Biochemist: The target is a YCII-related domain-containing protein from Pleosporomycetidae: MASTSAAPLQEWLVIVPDHSGVLHKRLAARPKHLEGLKADRDDMWLWGGAMLEEPIKEGDTNPPKMAGSACLIGAKTREEVVEKLKNDVYVKEGVWNLDEVKIIPFKSALRKAL

The starting binder is a nanobody, numbered sequentially along its chain: EVQLVESGGGLVQPGRSLTLSCAASGFTLNTVLMGWYRQAPGKQRELVAAIISEYTHYIDSVRGRFTISRDNAKNSIYLQMNSLRPEDTALYYCARIGYRYDDLESSNYWGQGTQVTVSS

This is the structural model for those sequences.
């Protein structure tokens, strides 16, 4: 059946570590990074967040010790995911280490807010 | 109460310079993420520059022309704007930028804005 060759969105699990020692660079670029996410189509960023070196402690007012990003991206192809990541401000500013990225086809079973 | 008061806007010719100031009260600037945003008529408010500690970030259209700085003794940040262009025309806002990831709807604190108009 040729009609299914229209490529539906696939889920892509993305794990991208930061370069070492870049927390303040990440923090300074983060507003622009978030603006970029908001400008993308509604079904692209299915969830996402910062990977942490340690859990957030109650009462700590310091920025979290962010060490990378994990997200679920809706895209037709792996190439589309790669292009999206390459153009992110975090790559331009030397935050994300794309040499260590993992991009894995994914099938969600459960999603719940904590 | 957090307050941010911008000043220094005005009408200038292309190629000229302006310095914007933002005086903060109700908190200490020291390690807080601060920034300048701008909003042109009919457009969304956009980041221009951000500063935390000694680290800065600029959007591409202003990199090399604008400089954000902090003076902790005056509890103020500044935006030095050089080589101004008509497309820099906007209402410029000082912001205290939220960075908690559990608050992506983030309660940025905003000033009232200062107008910069670049025209001949």
């Amino acid at each position: 059946m040729a009609s299914t060759s229209a490529a539906p969105l696939q889920e892509w699990l993305v794990i991208v570590p930061d370069h070492s020692g870049v927390l303040h660079k990440r923090l300074a670029a983060r507003p622009k990074h978030l603006e970029g996410l908001k400008a993308d189509r509604d079904d692209m960023w299915l969830w996402g967040g910062a990977m942490l070196e340690e859990p957030i402690k109650e009462g700590d007012t310091n920025p979290p010790k962010m060490a990378g990003s994990a997200c679920l991206i809706g895209a037709k192809t792996r190439e589309e995911v790669v292009e999206k990541l390459k153009n992110d401000v975090y790559v331009k500013e030397g935050v994300w280490n794309l040499d260590e990225v993992k991009i894995i086809p994914f099938k969600s079973a459960l999603r719940k807010a904590l | 109460e957090v307050q941010l008061v911008e000043s220094g806007g005005g009408l200038v010719q292309p190629g000229r310079s302006l310095t914007l100031s933002c005086a903060a009260s109700g908190f200490t600037l020291n390690t807080v993420l601060m920034g300048w945003y701008r909003q042109a008529p009919g457009k969304q408010r956009e980041l221009v520059a951000a500063i935390i500690s000694e680290y800065t970030h600029y959007i591409d259209s202003v990199r090399g022309r604008f400089t954000i700085s902090r003076d902790n003794a005056k509890n103020s940040i500044y935006l030095q704007m050089n080589s101004l262009r008509p497309e820099d025309t906007a209402l410029y806002y000082c912001a205290r930028i939220g960075y908690r990831y559990d608050d992506l709807e983030s309660s940025n604190y905003w000033g009232q804005g200062t107008q910069v108009t670049v025209s001949s």

Structural biologist: Structures and outcomes alike come from a model's predictions of the interface, with nothing measured in a lab.

Biochemist: In the binder, Y55 rests against target H24 and K25 and I97 against P31, while T56 and G98 graze target A28 and R30. Before I order Y55D/T56F/I97F/G98Y, does it hurt binding?

Structural biologist: Yes, predicted binding suffers badly, so the starting design remains our template. The variant has no reliable placement. Losing a ring in CDR2 while enlarging three other residues may spoil the fit, but no single substitution can be blamed.

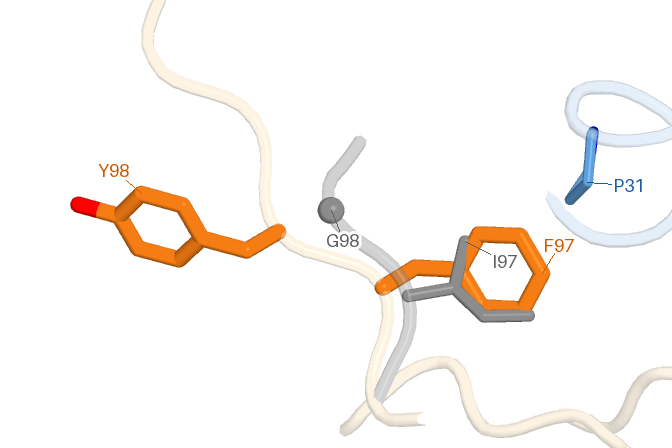
I97F/G98Y near target P31, laid onto the template's pose, with old side chains gray, new ones orange and target residues blue. Throughout, dashed lines are the polar contacts of just the one model drawn; the text counts only contacts that most of the models share.

Biochemist: In CDR3, Y99 contacts target L27, N62, P63 and P64, while D102 has no steady partner. Is Y99P/D102P likely to hurt the interaction?

Structural biologist: Yes, it is predicted to hurt a great deal, and no dependable pose emerges. Proline cannot span the target's helix and loop as tyrosine does, and two prolines may also distort CDR3.

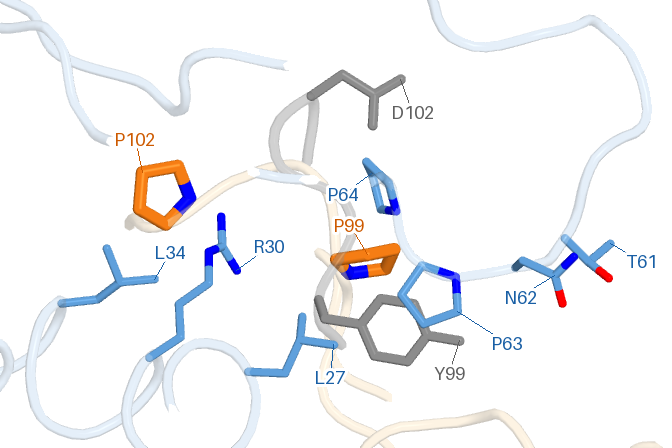
Y99P/D102P with target L27 and the loop from T61 to P64.

Biochemist: Farther along CDR3, L104 makes no lasting contact with the target. Does L104F sacrifice binding strength?

Structural biologist: No, predicted strength improves, and this becomes the template. F104 lies against target L34 and K38, probably because its ring reaches a patch formed by the leucine and the lysine's hydrocarbon stem. Binder Y101 also gains target A50 and M66, although binder E105 comes close to the similarly charged target E35.

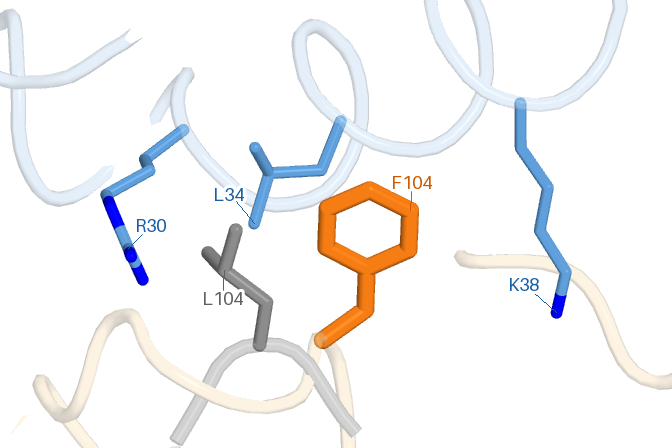
L104F beside target R30, L34 and K38.

Biochemist: The backbone of binder R100 hydrogen-bonds to target R30. Should I expect R100Y to leave binding intact, or change it?

Structural biologist: Expect it to stay about the same, so the template keeps R100. Y100 meets target I56 and P64, but binder Y101 loses target A50 and M66. The gain and the loss may cancel.

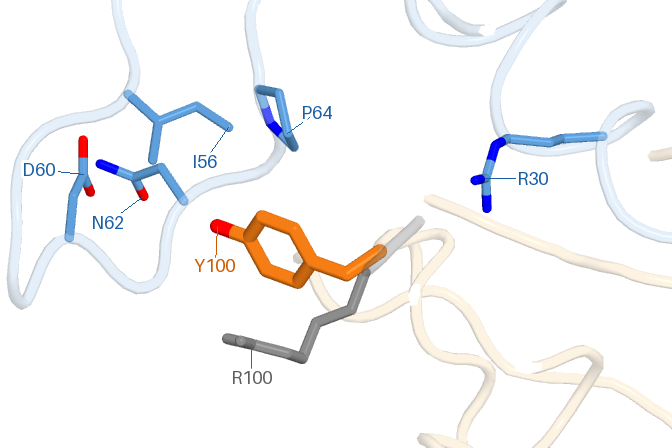
R100Y with target R30, I56, N62 and P64.

Biochemist: In CDR2, H57 sits against target A28, A29 and E93. Before H57V goes on the order sheet, does it hurt binding?

Structural biologist: Yes, modelled binding suffers greatly. Valine keeps those partners and adds target K32, but binder A50 loses target A28, and binder D60 loses a salt bridge to target K92. A like-charge approach between binder R63 and that lysine also disappears. On this template, the shorter, branched side chain may shift how the binder sits.

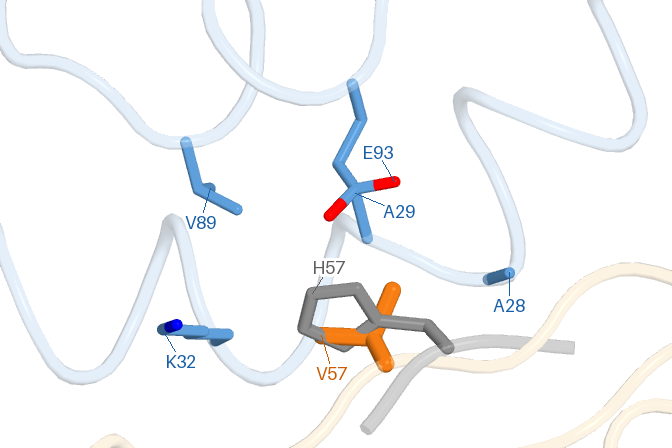
H57V among target A28, A29, K32 and E93.

Biochemist: Binder Y55 covers target H24 and K25, and I97 meets P31. Binder Y99 touches target L27, P63 and P64, and Y101 touches target R30, A50 and M66. Is Y55F/I97R/Y99D/Y101D likely to harm the interaction?

Structural biologist: Yes, severe harm is predicted, with no trustworthy pose. Three charges replace side chains that pack against largely nonpolar surface, and burying them is probably costly, though their effects cannot be separated.

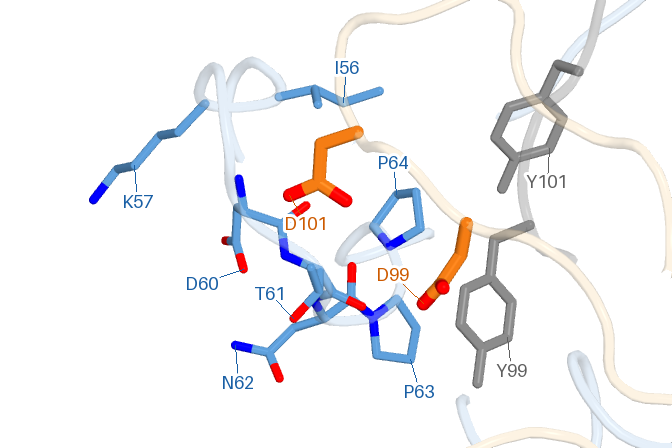
Y99D/Y101D laid onto the template's pose, near target I56, D60, P63 and P64.

Biochemist: In CDR1, L33 contacts target L27, and in CDR2, S53 brushes target H24. Does changing them along with those two CDR3 tyrosines, as L33Y/S53Q/Y99F/Y101E, sacrifice strength?

Structural biologist: Yes, much of the predicted strength goes, and the binder cannot be placed with confidence. Crowding at position 33 or the charge at 101 could be responsible. This variant cannot tell us whether Y99 needs its hydroxyl.

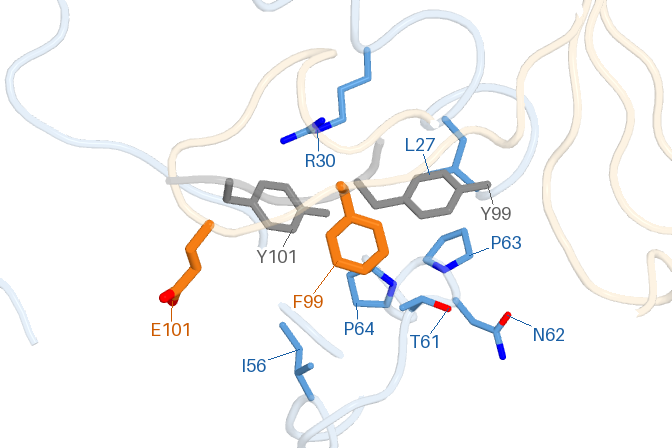
Y99F/Y101E with target L27, R30, I56 and P63.

Biochemist: In CDR2, I52 leans on target H24 and L27, and H57 on target A28, A29 and E93. Should I expect I52S/H57V to preserve binding, or change it?

Structural biologist: Expect a large change for the worse, with no convincing pose. H57V already does poorly alone on this template, and a small, polar serine probably gives up nonpolar contact as well.

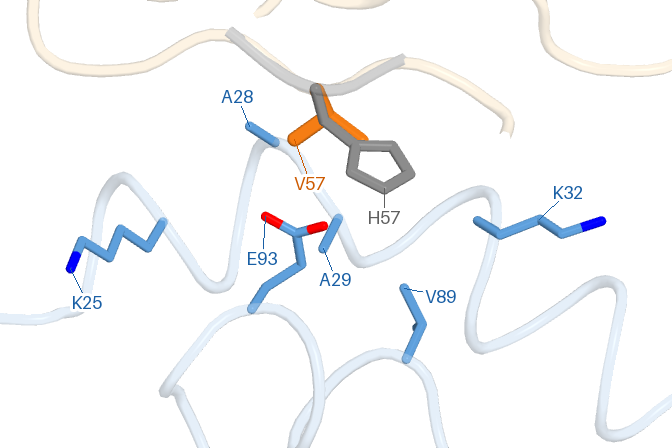
H57V laid onto the template's pose, beside target A28, A29, K32 and E93.

Biochemist: Binder A50 touches target A28, Y55 and H57 line the same helix, and Y99 spans target L27, P63 and P64. Before I order A50L/Y55N/H57Y/Y99R, does it hurt binding?

Structural biologist: Yes, computed binding falls sharply, and there is no reliable pose to inspect. Two packing tyrosines disappear while positions 50 and 57 grow, so lost contact and crowding are both plausible.

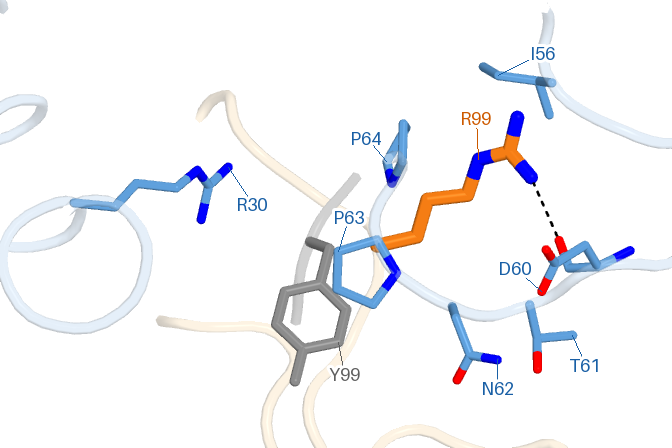
Y99R with target R30 and the loop from D60 to P64.

Biochemist: Back to binder I52, which contacts target H24 and L27. Is I52Y alone likely to hurt the interaction?

Structural biologist: Yes, the predicted interaction is far weaker, and the binder's placement is uncertain. The larger ring may be hard to accommodate with this template's neighbouring residues.

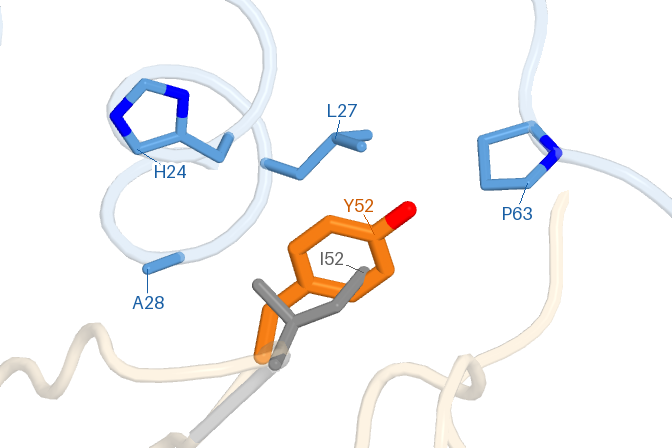
I52Y beside target H24, L27, A28 and P63.

Biochemist: Binder H57 still sits on target A28, A29 and E93. Does H57M cost binding strength?

Structural biologist: No, predicted strength is roughly preserved, and the template keeps histidine. Methionine retains those partners and adds target K32, while binder Y101 loses target R30 and M66. Valine touches the same four residues, so those contacts don't explain the difference, although methionine's flexibility might.

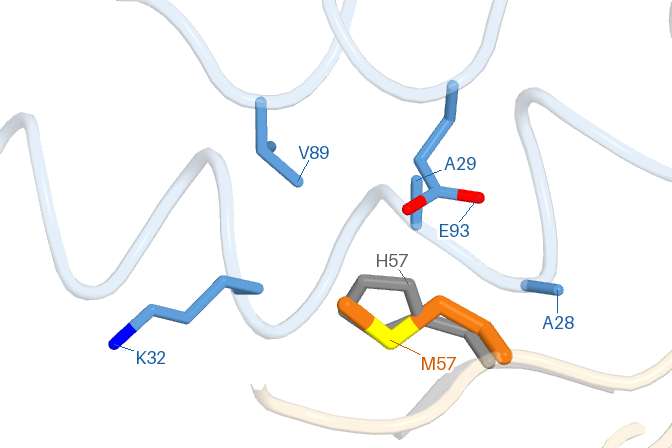
H57M among target A28, A29, K32 and E93.

Biochemist: Binder R100 has its backbone bond to target R30, and Y101 contacts target R30, A50 and M66. Should I expect R100Y/Y101G to leave binding intact, or change it?

Structural biologist: Expect a change for the better, and both substitutions enter the template. Y100 settles against target I56, N62 and P64 and hydrogen-bonds to the backbone of N62, while G101 has no steady contact. Since R100Y alone is neutral, glycine makes the difference in this pairing, perhaps by letting CDR3 bend to seat the new ring.

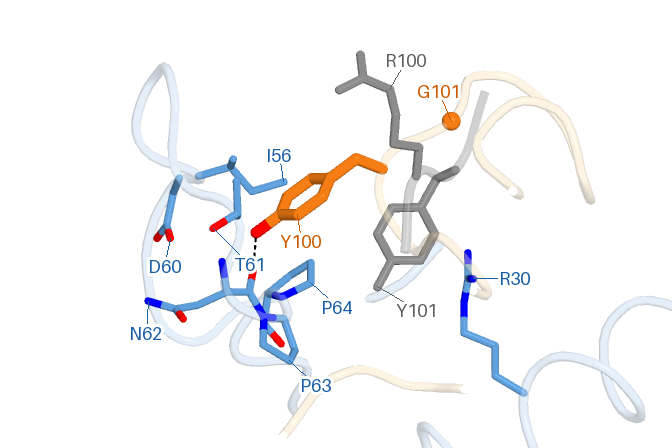
R100Y/Y101G with target R30, I56, N62 and P64.

Biochemist: Next door, binder Y99 still bridges target L27, P63 and P64. Before I put Y99P on the order sheet, does it hurt binding?

Structural biologist: Yes, predicted binding suffers heavily. Proline holds none of those contacts, and binder L33 picking up target P31 does not compensate. As a lone substitution, it suggests that the tyrosine's packing matters, though backbone strain could contribute.

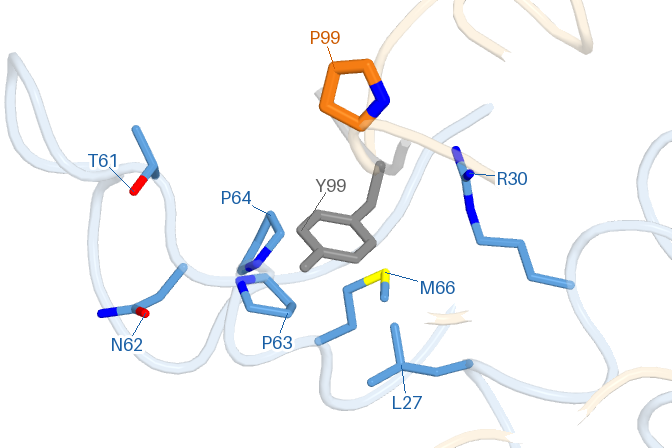
Y99P beside target L27, P63 and P64.

Biochemist: Suppose that tyrosine changes together with binder I52, which lies against target H24 and L27. Is I52Y/Y99P likely to hurt the interaction?

Structural biologist: Yes, a large loss is predicted, with no credible pose. A ring at position 52 apparently cannot stand in for the one removed at 99.

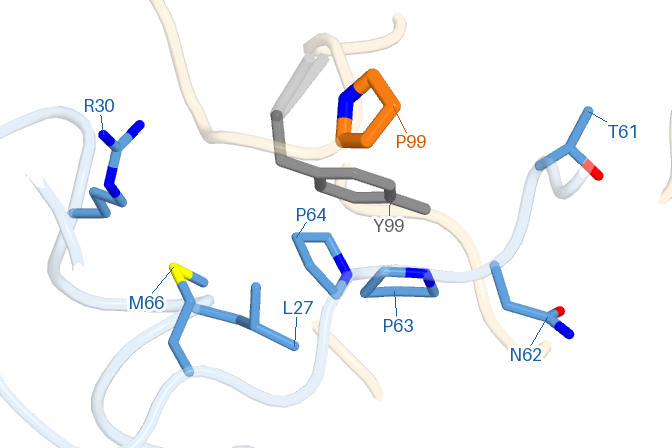
Y99P with target L27, R30 and the loop from T61 to P64.

Biochemist: In CDR1, L29 has no consistent target contact, while binder I52 has target H24 and L27. Does L29V/I52Y sacrifice strength?

Structural biologist: Yes, predicted strength drops, so the template stands. Y52 keeps both partners and reaches target P63, and V29 makes no steady contact. Binder L33 gains target P31, while binder A50 loses target A28. These contacts don't clearly explain the decline.

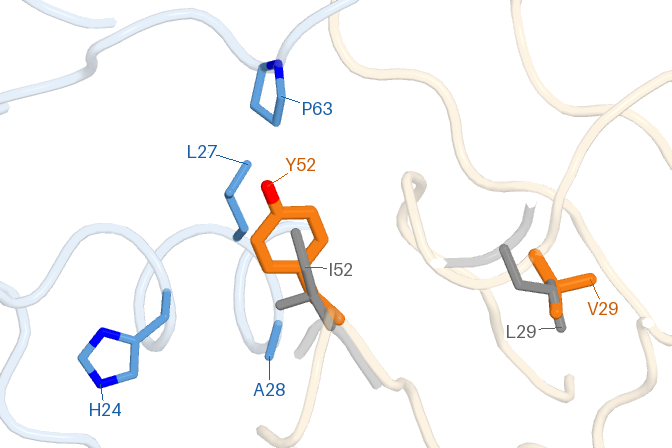
L29V/I52Y with target H24, L27, A28 and P63.

Biochemist: Binder L29 and E54 lack steady contacts, I52 touches target H24 and L27, and H57 touches target A28, A29 and E93. Should I expect L29V/I52Y/E54D/H57V to leave binding intact, or change it?

Structural biologist: Predicted binding changes for the better, and all four join the template. Y52 contacts target H24, L27, A28 and P63, and V57 adds target K32 to histidine's partners. V29 and D54 have no steady contacts. Binder L33, L47 and Y55 gain target P31, E35 and A28 respectively, while binder A50 loses A28.

I52Y and H57V each do badly alone on an earlier template, yet adding E54D/H57V to L29V/I52Y turns a loss into a gain. A larger residue at 52 and a smaller one at 57 may let CDR2 reseat on the helix, but the part played by E54D is not isolated.

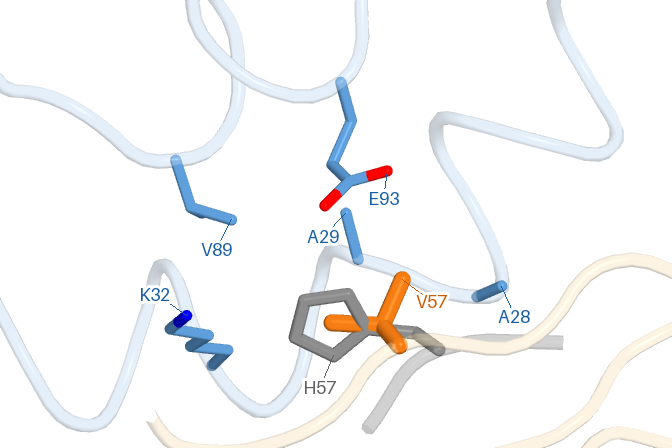
H57V with target A28, A29, K32, V89 and E93.

Biochemist: Binder Y52 and V57 now hold those contacts, and A50 skims target A28 and P31. Binder Y55 lies against target H24, K25, A28 and E93, hydrogen-bonding to that glutamate's backbone and side chain. Before I order A50F/Y52M/Y55K/V57N, does it hurt binding?

Structural biologist: Yes, modelled binding is far poorer, and no pose is dependable. Removing two rings and their interactions while adding bulk at position 50 probably dismantles CDR2's fit, though the blame cannot be divided.

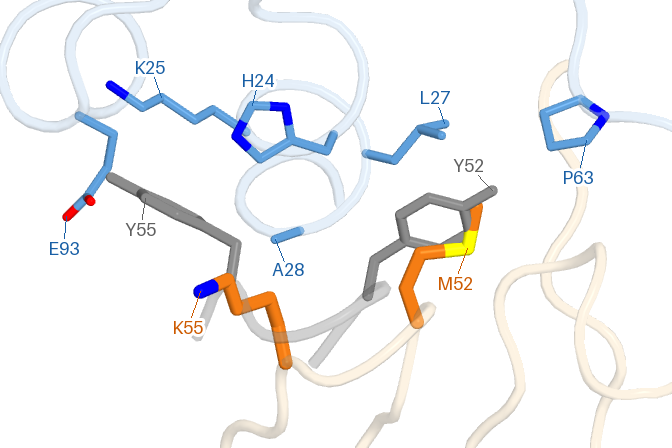
Y52M/Y55K near target H24, K25, A28 and E93.

Biochemist: Binder Y52 links the target's helix to P63, while Y100 contacts target I56 and P64 and bonds to the backbone of N62. Is Y52T/Y100F likely to hurt the interaction?

Structural biologist: Yes, it is predicted to hurt greatly, leaving the placement unresolved. Threonine has less reach, and phenylalanine lacks the hydroxyl for that hydrogen bond. Either or both could matter.

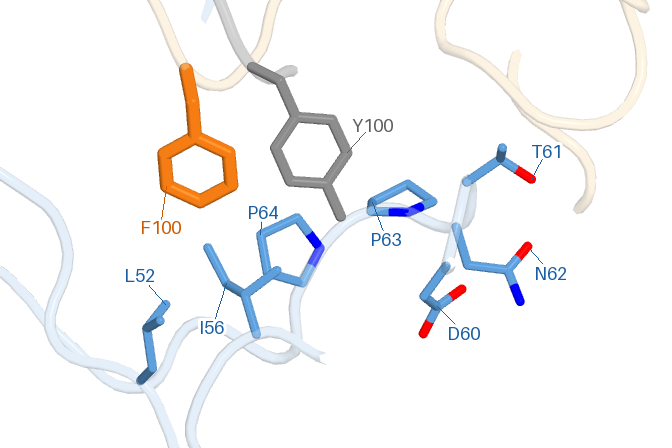
Y100F beside target I56, N62 and P64.

Biochemist: Binder Y99 remains against target L27, P63 and P64. Does Y99K sacrifice binding strength?

Structural biologist: Yes, predicted strength falls steeply, with no reliable pose. Lysine lacks proline's backbone restrictions, so this points to a need for the side chain itself. A flexible, charged residue is probably a poor replacement for a ring among a leucine and two prolines.

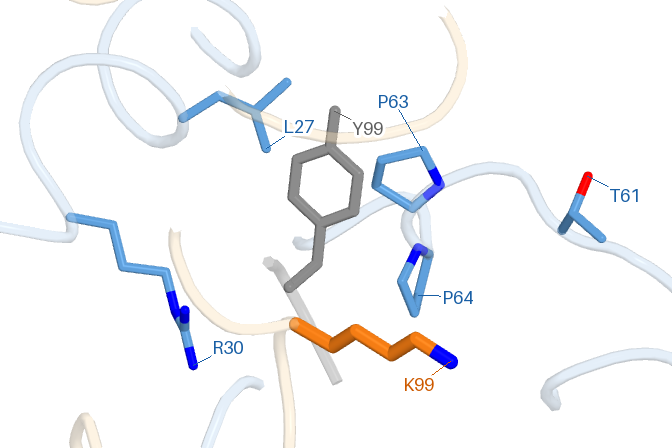
Y99K with target L27, R30, P63 and P64.

Biochemist: Which design comes out best overall?

Structural biologist: The one carrying L29V/I52Y/E54D/H57V/R100Y/Y101G/L104F. It is predicted to bind far better than the start, with a confidently modelled interface. Its sequence is: EVQLVESGGGLVQPGRSLTLSCAASGFTVNTVLMGWYRQAPGKQRELVAAIYSDYTVYIDSVRGRFTISRDNAKNSIYLQMNSLRPEDTALYYCARIGYYGDDFESSNYWGQGTQVTVSS

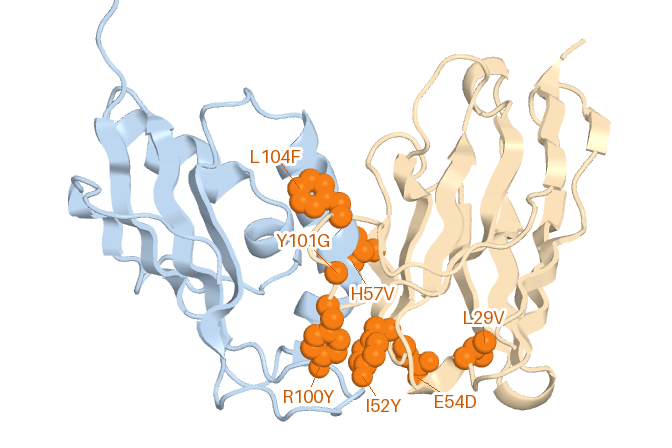
The whole final complex, with the target pale blue, the binder pale orange and side chains that differ from the start as orange spheres.

Biochemist: So what does this target want from a binder?

Structural biologist: The predictions favor aromatic and nonpolar side chains along the target's helical stretch from H24 to K38. Binder L33, L47 and I97 gather around target P31, and F104 extends the coverage to target L34 and K38. In CDR2, they favor Y55, which hydrogen-bonds to target E93, with Y52 and V57 favored only as a set with V29 and D54. At the edges, binder D60 and E105 form salt bridges with target K32 and K38, although neither binder position is varied.

The target's loop around P63 and P64 appears to want tyrosines: binder Y99 connecting it to the helix, and Y100 bonding to the backbone of target N62, with glycine following at 101.

The predictions argue against proline or lysine at binder position 99, against combinations that trade packing tyrosines for charges, and against introducing Y52 or V57 alone. They favor judging neighbouring positions together, because a side chain's fit can depend on the residues around it.